Substitutions in a nanobody against a bacterial transcriptional regulator

The target is a bacterial transcriptional regulator, or possibly one domain of it: MPMIATFYGIVIYMYWGDHPPPHLHAIYGGEEAILSIETGEIIAGALSRRTHRLVREWIILRQAELLDNWRKAENFVPLERVPGPDDADPDQNS

The starting nanobody, numbered sequentially along its chain, is: QVQLQESGGGLVQPGGSLRLSCAASGRIRSIYHASWFRQAPGKEREFVAVAIRLDGSTFYADSVQGRFTVSRDDAKNTVYLQMNSLKPEDTAVYYCAILAYLDDGGDPDYWGQGTQVTVSS

Predicted structure:
Amino acid sequence: MPMIATFYGIVIYMYWGDHPPPHLHAIYGGEEAILSIETGEIIAGALSRRTHRLVREWIILRQAELLDNWRKAENFVPLERVPGPDDADPDQNS
Amino acid sequence: QVQLQESGGGLVQPGGSLRLSCAASGRIRSIYHASWFRQAPGKEREFVAVAIRLDGSTFYADSVQGRFTVSRDDAKNTVYLQMNSLKPEDTAVYYCAILAYLDDGGDPDYWGQGTQVTVSS
């Protein structure tokens, strides 16, 4: 399954062969949304304000890795796991 | 826990059709995503199709677009793959995979054991 990250109970997925703009899926409990990788905003579905803020901040933190995975998905290449927000370089967060 | 059982595989001639089924058993509140993957001998497992609960969207690998249709029956927790205009390059073990919402917060990712599809003249 194309799960590329999990953090704070949130699960992040990306699918091969999907159409632009670059996006990912976030799931938390019974909530699901599709988010733009470029802006971190919800394209479809819904998340609570807290969950959305966490995912958006993570998207911005990991944007380069997420866009790289999107290019892999467009070419049907296996995706790479993307580090969660707590797996980030501590110097970048401080 | 959740178990997936695929069925409907078999031997078919080029140009033929098969319909795969995947029945999910267990305490599932809902299925977020239902997917099909396949693996031919000596190759890596590749994505075939997915059905999304959120908006009913479906996505397909380029190699099967227009020939395969994924669908789901959420009342039965069952996923289908209608395969038309089959080609020898479609020969593979087909795996069902689901992303499920469970009440107990367990791992949402489940895979079936696979069903063989062989397309030969």

All structures here are computed, and every verdict on binding comes from those models rather than from measurement.

In what direction, if any, would Y32W+D109T move predicted binding? Downward. The binder's Tyr32, in CDR1, lies against the target's Ile27, Gly30 and Glu32 and hydrogen-bonds to the Gly29 backbone, while its Asp109, in CDR3, touches the target's Met1. The mutant cannot be placed reliably on the target, so neither substitution can be singled out, and the starting design stays.

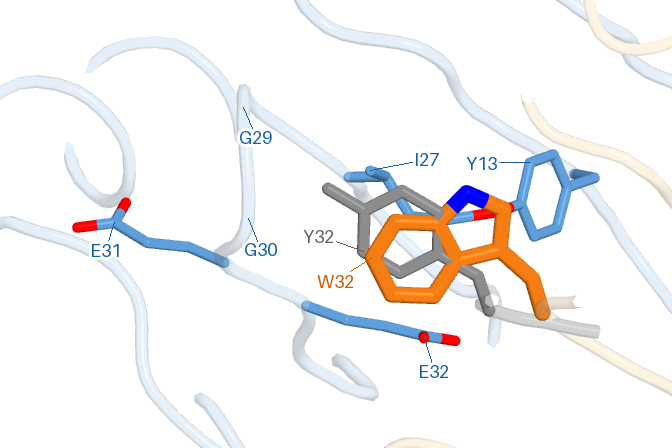
Y32W near the target's Ile27, Gly29, Gly30 and Glu32, with the old side chain gray, the new one orange and target residues blue. Each close-up shows one of several predicted models, with close polar atoms joined by dashes; the description keeps to bonds found in a majority of the models.

Does D109E leave predicted binding better or worse? Better. Where the binder's aspartate touched the target's Met1, glutamate hydrogen-bonds to the target's Tyr13. It has the same charge and an extra methylene, which probably provides the reach. This mutant becomes the best design so far.

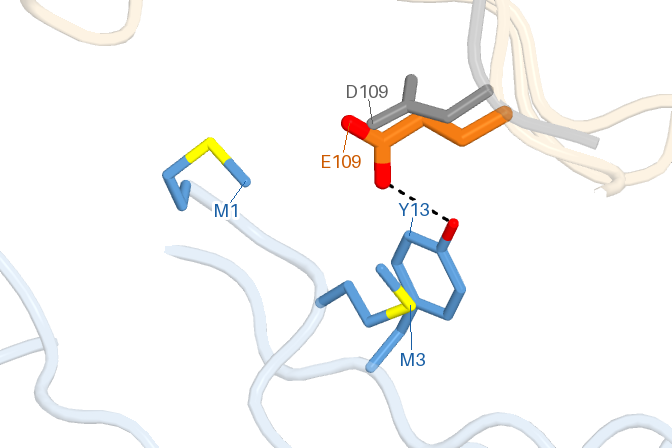
D109E with the target's Met1, Met3 and Tyr13.

With I52A+Y101V, does predicted binding drop? Yes, steeply, and no dependable pose emerges. The binder's Ile52, in CDR2, covers the target's Tyr15 and His25, and its Tyr101, in CDR3, rests against the target's Gly29 and Gly30. Alanine may leave those rings exposed, but both side chains shrink at once, so the cause is uncertain.

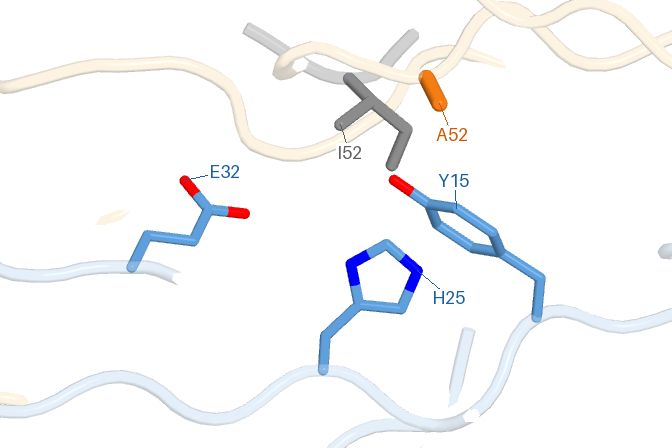
I52A with the target's Tyr15, His25 and Glu32.

Which way would F59L+Y101S move predicted binding? Sharply upward. In the binder's CDR2, Phe59 touches the target's Gly17 and Asp18, whereas leucine touches Tyr15 and Asp18. The branched side chain may fit better beside the tyrosine ring. The binder's Ser101 gives up the contacts with the target's Gly29 and Gly30, which therefore seem dispensable for this residue. The credit cannot be divided, and both substitutions are carried forward.

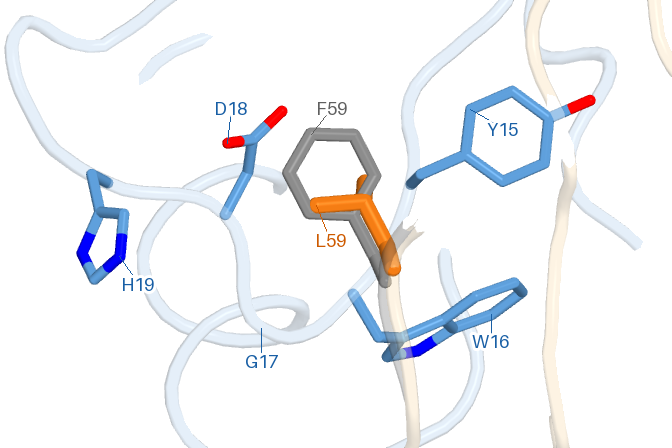
F59L with the target's Tyr15, Gly17 and Asp18.

Is H33R expected to bind better or worse than the best design so far? Much worse. The binder's His33, in CDR1, nestles among the target's Tyr13, Tyr15 and His25 and hydrogen-bonds to Tyr15 and Glu32. Arginine might seem a good partner for that glutamate, yet the model finds no convincing placement. The site probably needs a compact ring that can both pack and hydrogen-bond.

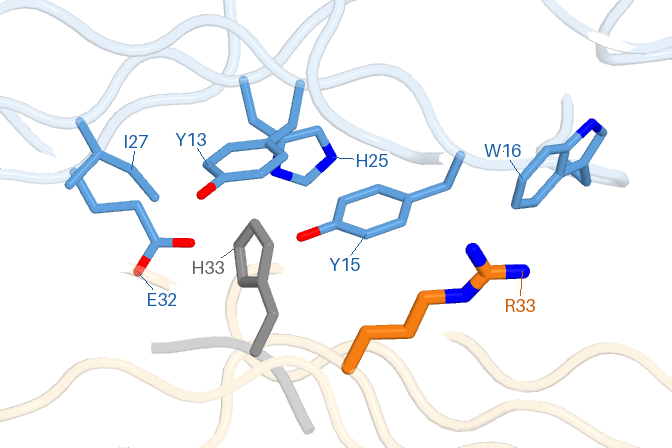
H33R among the target's Tyr13, Tyr15, His25 and Glu32.

Does predicted binding drop with L99M+D103S? Yes, a long way. The binder's Leu99, in CDR3, sits against the target's Tyr13 and Ile27; methionine keeps these contacts and adds Val11. Position 103 of the same loop stays clear of the target before and after. The contacts do not explain the loss.

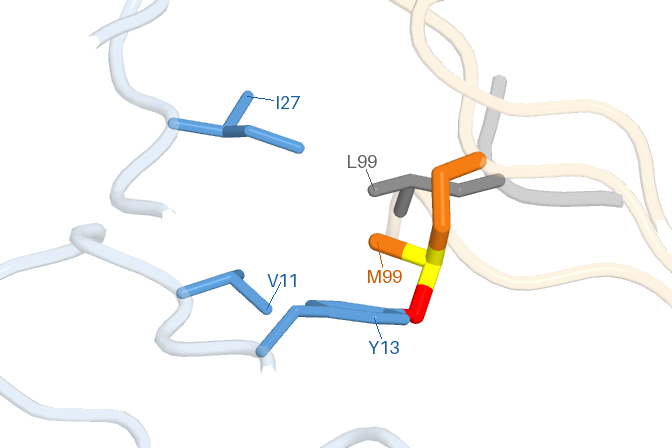
L99M with the target's Val11, Tyr13 and Ile27.

Where would L59F+P108Y take predicted binding? Far downward, with no trustworthy pose. The binder gives up the leucine that touches the target's Tyr15 and Asp18. Its Pro108, in CDR3, has no lasting contact with the target but may help hold the loop's shape. Either change could be responsible.

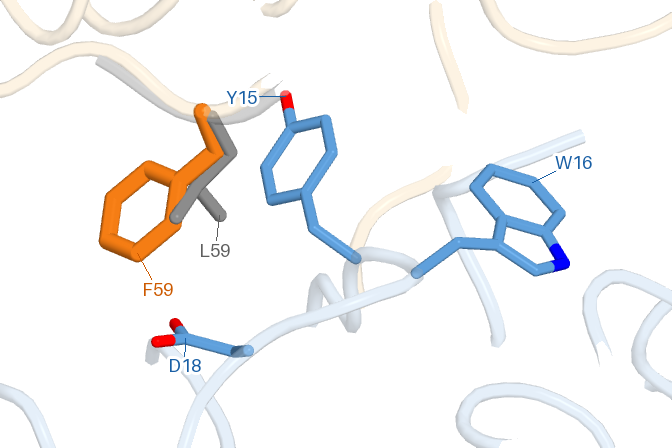
L59F laid onto the earlier design's pose, beside the target's Tyr15, Trp16 and Asp18.

Does L54Y make for better or worse predicted binding? Far worse. The binder's Leu54, in CDR2, fits against the target's Glu32, Ala33, Ile34, Ala44 and Gly45. Tyrosine hydrogen-bonds to the Gly45 backbone but loses Glu32 and Ala33. The binder's Tyr32 and His33 also let go of the target's Glu32, and His33 leaves His25, although the binder's Phe47 gains the target's Phe76. The long, rigid ring seems to fit this patch poorly.

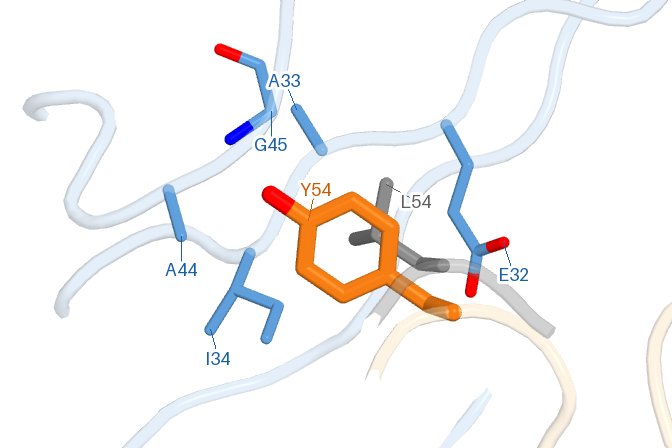
L54Y with the target's Glu32, Ala33, Ile34, Ala44 and Gly45.

Does L99P+G105D lower predicted binding? Yes, heavily, and the mutant has no reliable placement. Proline replaces the binder's leucine against the target's Tyr13 and Ile27, while aspartate replaces a glycine with no regular target contact. Both restrict the backbone, so either could distort CDR3.

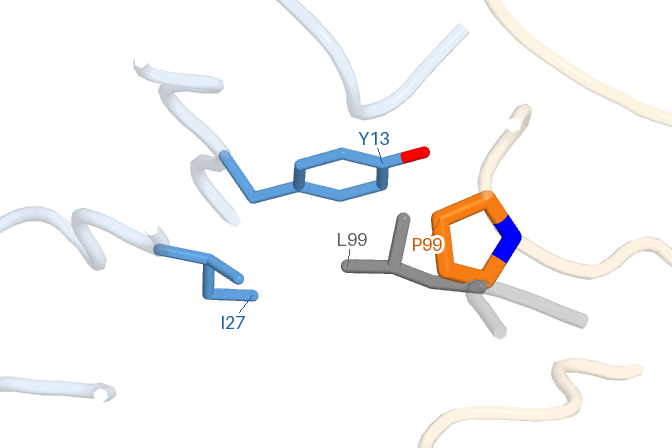
L99P laid onto the earlier design's pose, beside the target's Tyr13 and Ile27.

In what direction would V50I+G106S move predicted binding? Downward. The binder's position 50, in CDR2, touches the target's Tyr15 as either valine or isoleucine, and position 106, in CDR3, stays out of contact. The binder's Phe47 gains the target's Phe76 and its Asp107 bonds to the Gly29 backbone, but its His33 loses the target's His25 and Glu32. Extra bulk beside Tyr15 may nudge the fit, though neither substitution is tested alone.

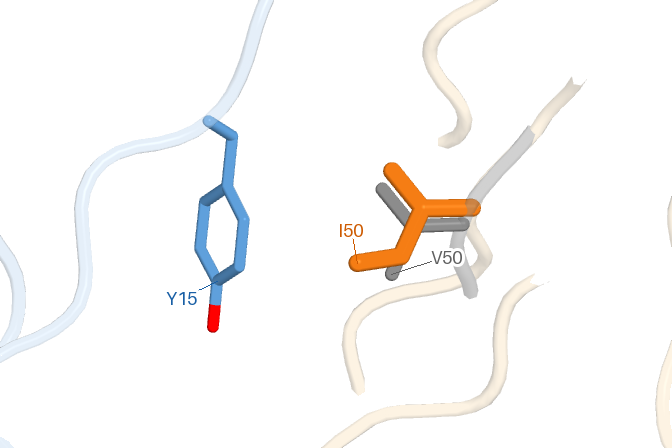
V50I beside the target's Tyr15.

Is predicted binding better or worse with D55G+L59F? Much worse. Glycine removes the light contact between the binder's Asp55, in CDR2, and the target's Ile34, while the binder's Phe59 touches the target's Tyr15, Gly17 and Asp18. The pose shifts: the binder's Arg53 forms a salt bridge with the target's Glu32, but its Leu99 and Trp111 leave the target's Ile27 and Met1, respectively. Both mutants that restore Phe59 fare badly, which hints that leucine suits the site, although each carries a second change.

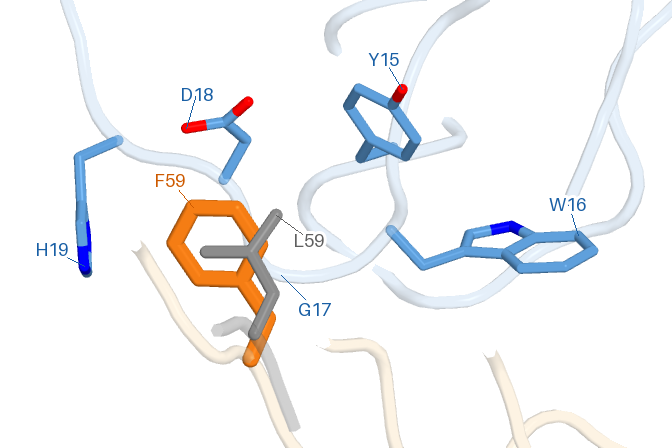
L59F with the target's Tyr15, Gly17 and Asp18.

With L54E+L99W, does predicted binding fall? Yes, greatly, and no credible pose is found. The binder's position 54 now brings a negative charge to a largely nonpolar patch bordered by the target's Glu32, and tryptophan may crowd the target's Tyr13 and Ile27, where the binder's Leu99 sat. Either could account for the result.

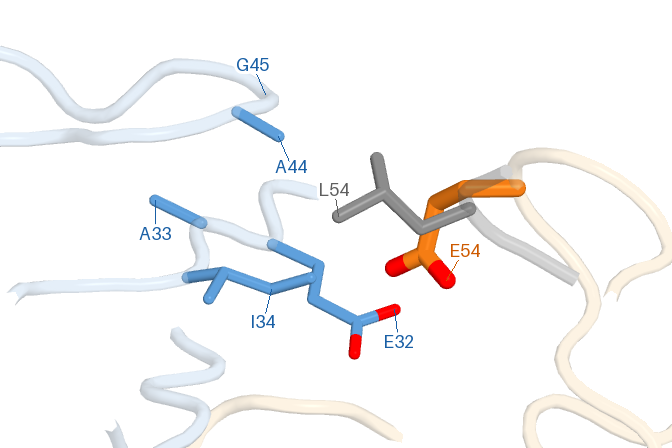
L54E laid onto the earlier design's pose, near the target's Glu32, Ile34 and Ala44.

Which way would D55W move predicted binding? Far downward. The binder's aspartate only grazes the target's Ile34, and tryptophan leans on the target's Ala44 instead. That exchange hardly explains so large a loss; perhaps the aspartate supports the turn of CDR2 next to the binder's Leu54.

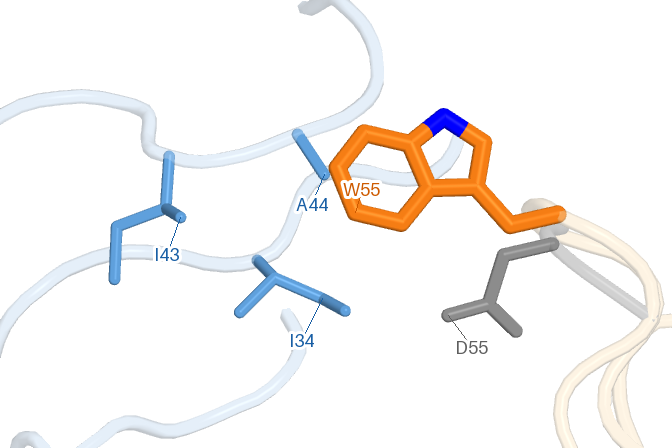
D55W with the target's Ile34, Ile43 and Ala44.

Does Y32H+S57K leave predicted binding better or worse? Better. In the binder's CDR2, Lys57 forms a salt bridge with the target's Asp18, where serine had no lasting partner. The binder's His32 keeps the target's Ile27 and Gly30 but gives up Glu32 and a backbone hydrogen bond. Elsewhere, the binder's Asp107 gains the target's Ile27 and Gly29 backbone, and its Phe47 gains Phe76; its His33 and Ile52 leave the target's His25, and His33 loses its bond to Glu32. The charge pair plausibly helps, but is not tested alone. Both substitutions are kept.

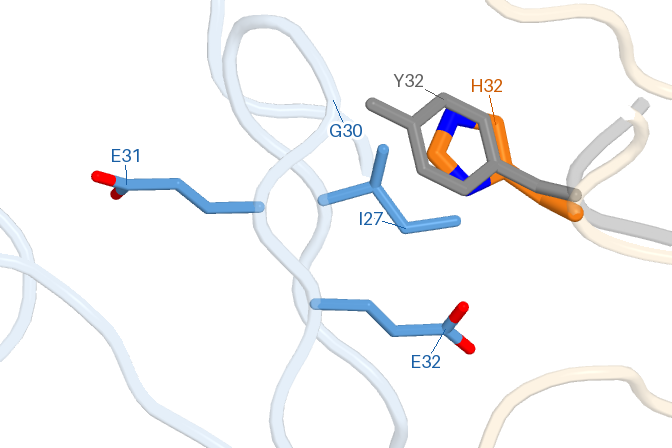
Y32H with the target's Ile27, Gly30 and Glu32.

Does predicted binding drop with D55F+K57A? Yes, steeply. Alanine removes the binder's salt bridge to the target's Asp18. Phenylalanine at binder position 55 trades the target's Ile34 for Ala44, as tryptophan did, and the binder's Leu54 loses the target's Ala33. Both changes look unhelpful, so the loss cannot be assigned to the salt bridge alone.

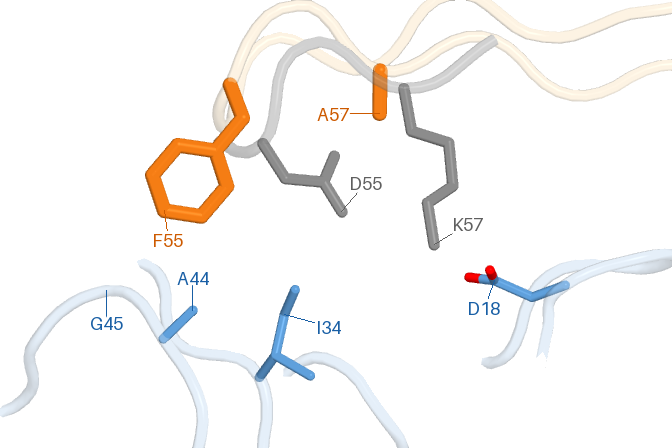
D55F+K57A with the target's Asp18, Ile34, Ala44 and Gly45.

In what direction would L102T+G106R move predicted binding? Upward. Neither of these CDR3 positions holds a contact with the target, before or after. However, the binder's His33 regains the target's His25 and its hydrogen bond to Glu32, and the binder's Phe47 exchanges the target's Phe76 for Tyr15. The effect is presumably indirect, perhaps through loop shape. The pair joins the best design so far.

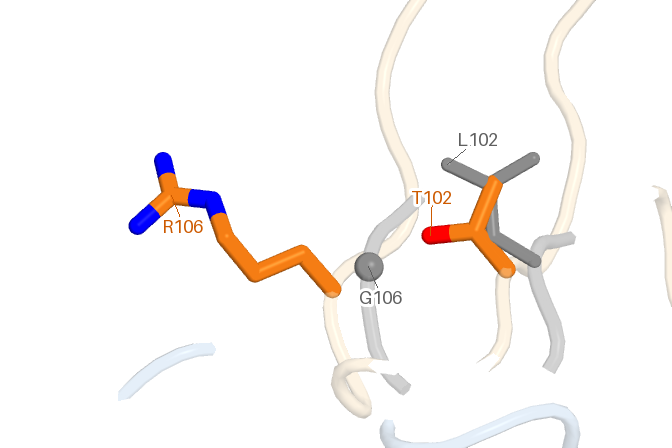
L102T+G106R, with no target residue close enough to be drawn.

Is L54M+A97G expected to bind better or worse? Worse. Methionine at binder position 54 touches the same target residues as leucine, but glycine at 97, at the base of CDR3, gives up the target's Met1. The binder's His33 again loses the target's His25 and Glu32, and its Phe47 returns from Tyr15 to Phe76. Both substitutions add flexibility, which may loosen the fit, and neither is kept.

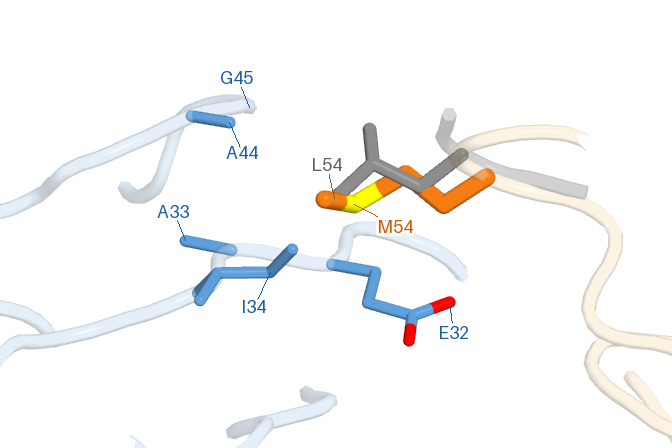
L54M with the target's Glu32, Ala33, Ile34, Ala44 and Gly45.

The best design overall carries Y32H+S57K+F59L+Y101S+L102T+G106R+D109E. It has a confidently modelled interface and is predicted to bind far better than the starting nanobody: QVQLQESGGGLVQPGGSLRLSCAASGRIRSIHHASWFRQAPGKEREFVAVAIRLDGKTLYADSVQGRFTVSRDDAKNTVYLQMNSLKPEDTAVYYCAILASTDDGRDPEYWGQGTQVTVSS

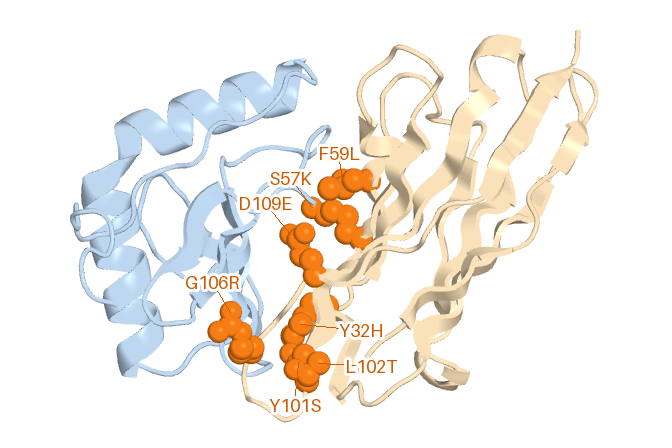
The whole final complex, with the target pale blue, the binder pale orange and the side chains that differ from the start as orange spheres.

What does this target want from a binder? The predictions favor compact side chains around its Tyr13, Tyr15, His25 and Ile27. The binder supplies histidine at 33, which both packs and hydrogen-bonds, and aliphatic residues in Val50, Ile52, Leu59 and Leu99. They also favor leucine at binder position 54, against the target's Ala33, Ile34, Ala44 and Gly45. The binder's framework completes the surface, with Phe37 and Trp111 on the target's Met1, Phe47 on Tyr15 and Trp16, and Asp62 on Phe76.

Around this core, the models favor polar groups with enough reach: the binder's Glu109 to the target's Tyr13, its Lys57 to the target's Asp18, and its Asp107 to the target's Gly29 and Gly30 backbone. Histidine at binder position 32 and Ser101, Thr102 and Arg106 in CDR3 belong to favored mutants, though of all the retained substitutions only D109E is shown to help on its own.

The clearest things to avoid, by these predictions, are arginine at binder position 33, tyrosine at 54 and a large aromatic at 55. Replacing Leu99, shrinking Ile52 and restoring Phe59 also look unpromising, on the weaker evidence of paired substitutions. A new contact is not enough in these models, which appear to reward a close fit across the whole interface.